Client: What chemical problem does this site on the Rrf2 family transcriptional regulator from Candidatus Sungbacteria pose for a 93-residue minibinder?

Target: MRHSKESKGMRRKIDYAIILVDRLKRAKELFVDVSVVAHESLLPYAFLEKVAQELKRKGLLESKRGAGGGYRLAKTHRKVSTGEIINLFYRPYEVCPLLRNKKGR

Starting binder: SDEELDEEIDELYDLAEYLVARGGDPEPIAYIFARIAANIAIKAGMPPEKAKKRFGKALISEKFYEKAEELLKKNGNIKDVAKELAEEFKANQ

Consultant: The site is mostly helical and mixes hydrophobic side chains with charges of both signs, so a binder must cover greasy surface while accommodating the charges beside it. All structures and binding effects here are computed, not measured. Each variant is made from and compared with the reference, the best design so far.

Client: Binder E8 in helix 1 forms a salt bridge with target R11, and P28 in helix 2 rests on target I18. Would E8L with P28E hurt the binder's grip?

Consultant: Yes, it is predicted to weaken binding, and no reliable pose emerges. Losing a charge pair or putting a carboxylate beside isoleucine could each be responsible.

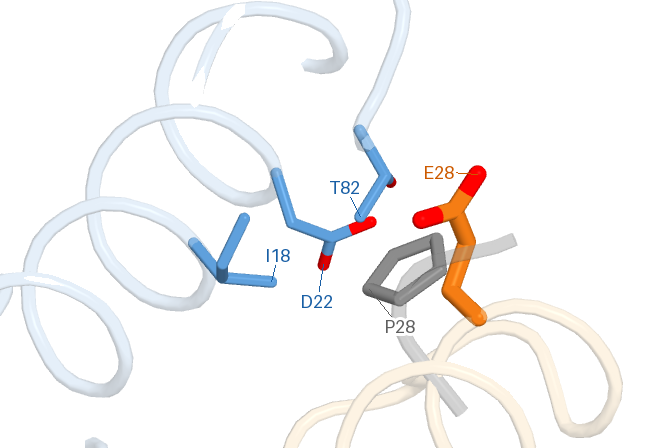
P28E is overlaid on the earlier pose near target I18, D22 and T82, with the old side chain gray, the new one orange and target residues blue. The close-ups each come from a single predicted structure, whose polar contacts are dashed; the text goes by what most predictions agree on, which may be fewer bonds.

Client: Binder E27 in helix 2 touches target T82 and hydrogen-bonds to its backbone. Is binding preserved, improved or reduced following E27V?

Consultant: Reduced, in the prediction, with the binder's placement uncertain. Valine's side chain cannot make that hydrogen bond, which may be why.

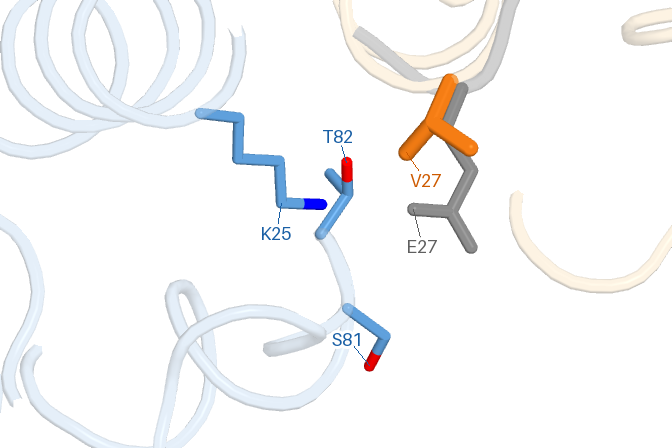
E27V is overlaid on the earlier pose near target K25, S81 and T82.

Client: Binder R35 in helix 2 pairs with target D15 and lies against target R11, a like charge. Does the binder do better with R35I?

Consultant: No, predicted binding is worse, with no dependable pose. The salt bridge probably outweighs any repulsion between the arginines.

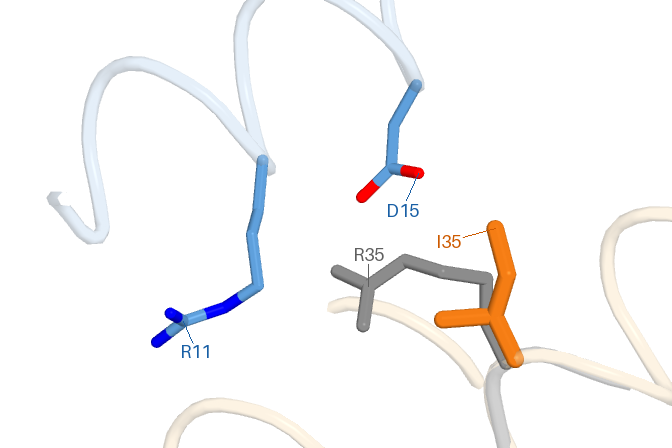
R35I is overlaid on the earlier pose near target R11 and D15.

Client: Binder E11 in helix 1 makes a salt bridge with target R12. What's E11I likely to do?

Consultant: Diminish binding, the prediction says. The complex is poorly defined, plausibly because isoleucine offers that arginine no countercharge.

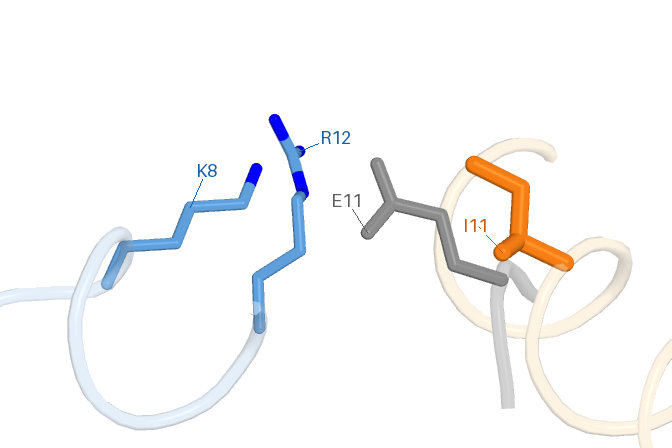
E11I is overlaid on the earlier pose near target K8 and R12.

Client: Would R35D, reversing the binder's charge beside target R11 and D15, hurt its grip?

Consultant: Yes, weaker binding is expected, and the pose is unresolved. Aspartate might attract target R11, but like isoleucine it forfeits the bridge to target D15, which it may also repel.

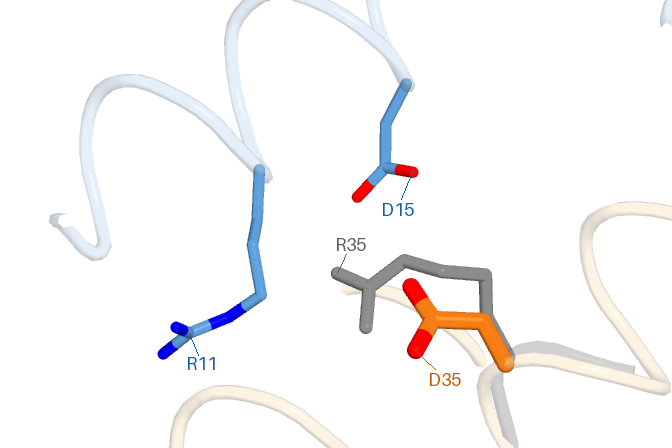
R35D is overlaid on the earlier pose near target R11 and D15.

Client: Binder A38 in helix 2 has no consistent target contact. Is binding preserved, improved or reduced following A38E?

Consultant: Greatly improved, as computed, and this becomes the reference. E38 forms a salt bridge with target R11, while binder E8 loses its own bridge to that arginine and binder L15 leaves target D15. Position 38 seems the better place from which to meet that charge.

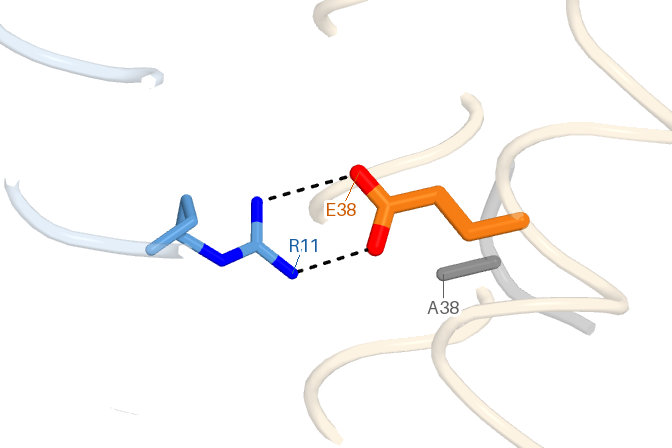
A38E is shown with target R11.

Client: Binder L19 in helix 1 now sits against target I19 and D22. Is binding better with L19M?

Consultant: No, it is predicted to be far worse. Methionine touches the same residues, while binder R22 meets target D22 and binder K52 nears the like-charged target R11. That repulsion or methionine's flexibility may contribute, but the contacts give no clear explanation.

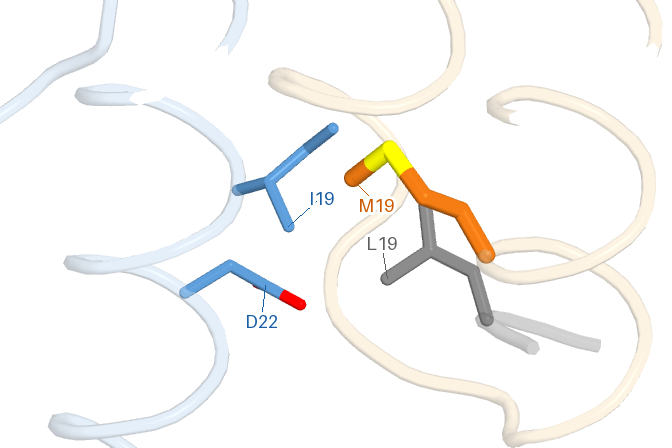
L19M is shown with target I19 and D22.

Client: What's likely to happen with L19Y at that same spot plus R35P, replacing the binder's partner for target D15?

Consultant: Modelled binding falls sharply, and no pose can be trusted. Proline removes the salt bridge and may distort helix 2, while tyrosine may crowd its neighbors. Their effects cannot be separated.

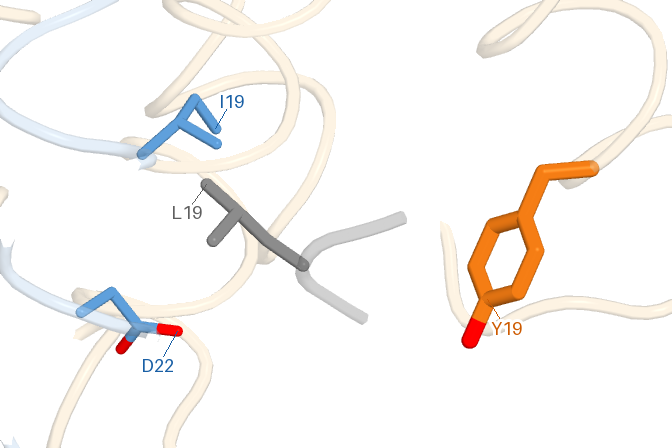
L19Y is overlaid on the earlier pose near target I19 and D22.

Client: Binder G56 in helix 3 makes no lasting contact with the target. Would G56L hurt the grip?

Consultant: No, it is predicted to improve it greatly, so it joins A38E in the reference. L56 lies against target Y93 and the pose shifts: binder E27 gains a hydrogen bond to target T82, and binder L19 leaves target D22. The hydrophobic contact may help, as may a helix steadied by replacing glycine.

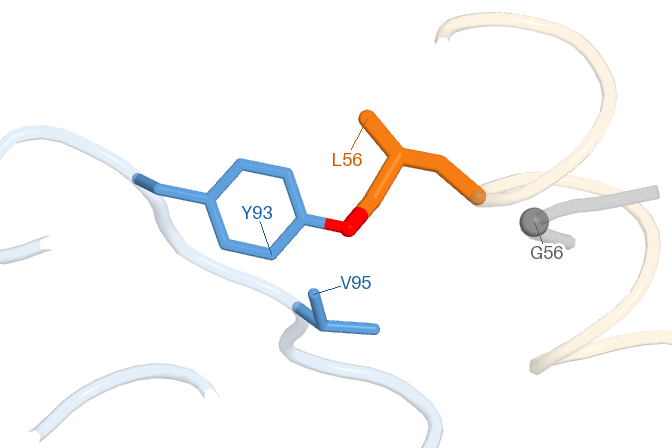
G56L is shown with target Y93 and V95.

Client: Binder I60 in helix 3 only grazes target L98. Is binding preserved, improved or reduced following I60T?

Consultant: Preserved, by prediction, so the reference keeps I60. T60 meets target P97, and binder L19, E27 and Y65 gain contacts with target D22, L99 and K102, respectively. These additions apparently bring little net benefit.

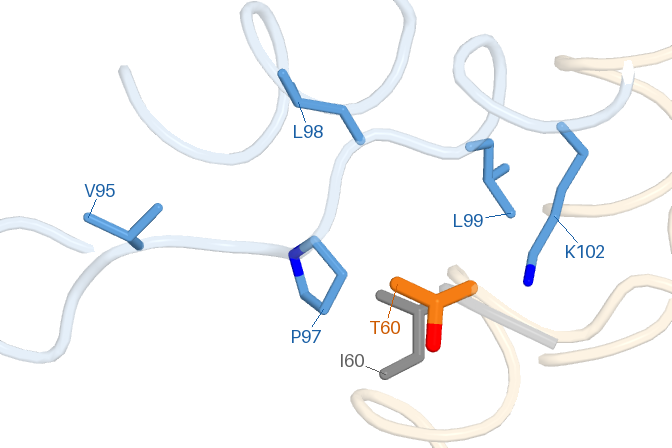
I60T is shown with target V95, P97, L98, L99 and K102.

Client: Binder R22 in helix 1 bridges to target E40 but sits near target R23 and R26, and binder P28 now touches target D22. Does it bind better with R22S and P28V?

Consultant: Yes, predicted binding is better, and both mutations enter the reference. S22 hydrogen-bonds to target R26, including through backbone, and V28 contacts target I18 and D22. Binder Y18 gains a hydrogen bond to target R26, and binder D25 a backbone one to target D22 despite their like charges. Backbone bonds from binder G23 to target R26 and binder E27 to target T82 disappear, as does binder Y31's contact with target I14. Relieved repulsion and added packing are both plausible, but neither mutation is isolated.

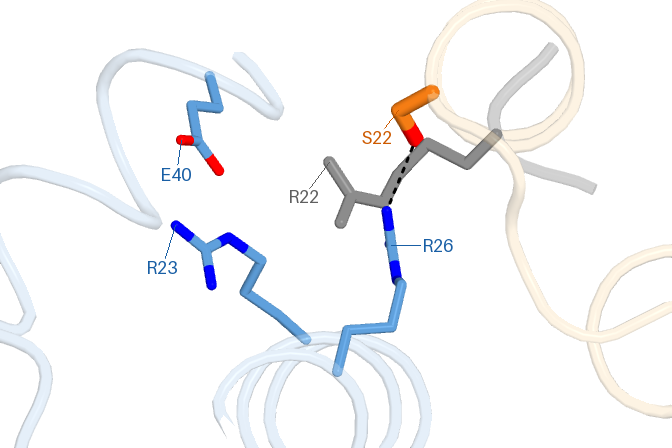
R22S is shown with target R23, R26 and E40.

Client: Binder G23, in a loop, now just brushes target R26. What's G23M likely to do?

Consultant: It is expected to diminish binding greatly. Methionine brushes that arginine just as lightly, so the contacts don't explain the drop.

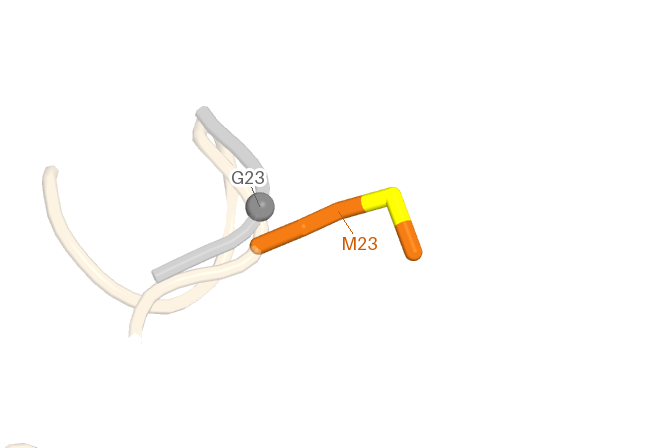
G23M is shown with no target residue close enough to draw.

Client: Binder E38 pairs with target R11, and binder I60 now leans on target L99. Would E38G with I60G hurt the grip?

Consultant: Yes, predicted binding is far weaker. G38 has no stable contact and G60 only skims target L98. Binder E8 regains target R11, but binder E4 loses its bridge to target K8 and binder I32 leaves target I19. The earlier gain from A38E suggests that losing its bridge matters, though lost packing and looser helices could share the blame.

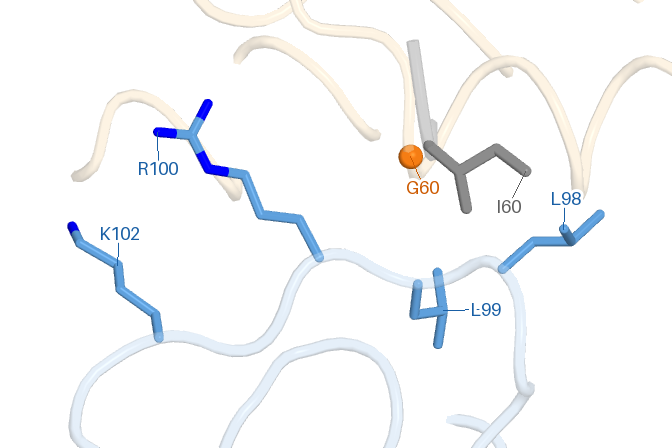
I60G is shown with target L98, L99, R100 and K102.

Client: Binder R35 still touches target R11 and bridges to target D15. Is binding preserved, improved or reduced following R35F?

Consultant: Greatly reduced in the prediction, with no settled pose. Every replacement here removes the positive charge, which suggests that bulk cannot substitute for the salt bridge.

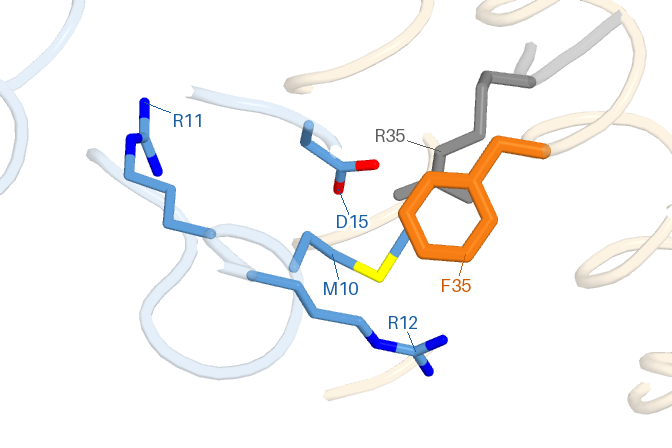
R35F is overlaid on the earlier pose near target M10, R11, R12 and D15.

Client: Back at binder G23, in faint contact with target R26, is binding better with G23L?

Consultant: No, it is computed to be about the same, and glycine stays. The contact remains faint, and binder I32 leaves target I19. Since leucine is tolerated, neither size alone nor a need for glycine explains the methionine result.

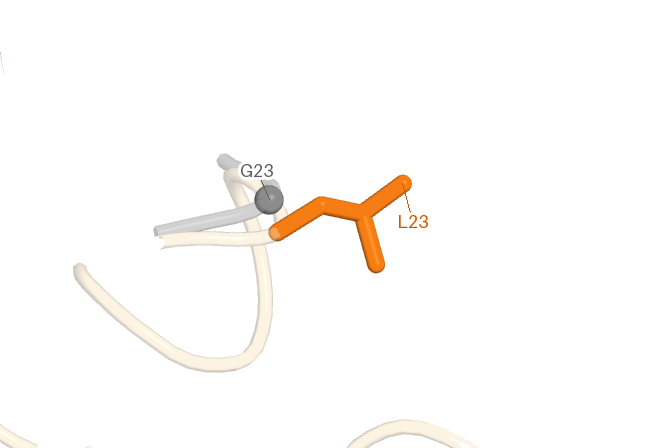
G23L is shown with no target residue close enough to draw.

Client: Binder Y18 in helix 1 hydrogen-bonds to target R26 and lies across target E40 and S41. What's Y18M likely to do?

Consultant: Cut predicted binding sharply. Methionine keeps only the contact with target S41, so tyrosine's ring and hydroxyl probably suit this polar patch better.

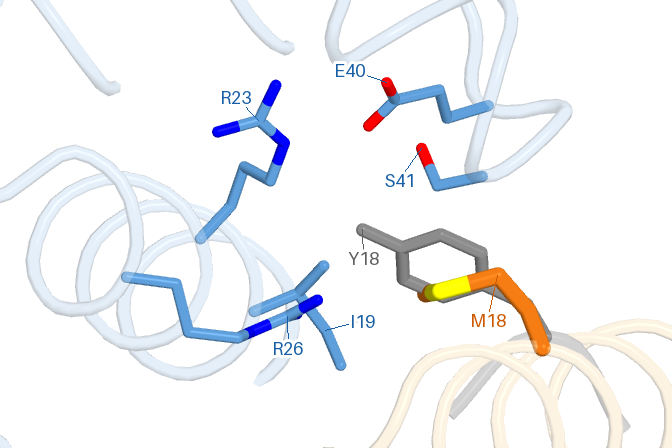
Y18M is shown with target I19, R23, R26, E40 and S41.

Client: Which design comes out best overall?

Consultant: The one carrying R22S, P28V, A38E and G56L. It has a confidently modelled interface and is predicted to bind far better than the start.

Its sequence: SDEELDEEIDELYDLAEYLVASGGDPEVIAYIFARIAENIAIKAGMPPEKAKKRFLKALISEKFYEKAEELLKKNGNIKDVAKELAEEFKANQ

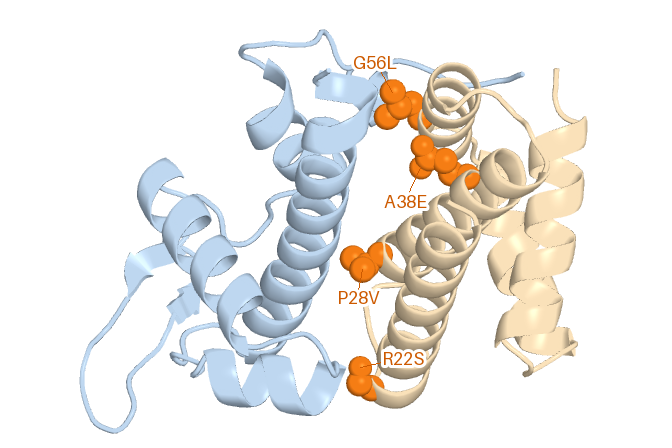
The whole final complex shows the target in pale blue and the binder in pale orange, with side chains that differ from the start as orange spheres.

Client: So what does this target want from a binder?

Consultant: The predictions favor matched charges on helix 2: binder R35 against target D15, and binder E38 against target R11. They also favor keeping binder E11 and E27, which in the final model hydrogen-bond to target Y16 and T82. Near target R26, they favor tyrosine at binder position 18 and a small polar serine at 22, the latter judged only alongside V28.

The modelled hydrophobic center places binder L15, L19 and I32 on target I19, and binder V28 and Y31 on target I18, while binder L59 and I60 cover target L99. Leucine is favored at binder position 56, although its contact with target Y93 does not persist in the final model.

The predictions argue against replacing binder R35, trading those glutamates for hydrophobic residues, putting methionine at 18, 19 or 23, or placing glycine at both 38 and 60.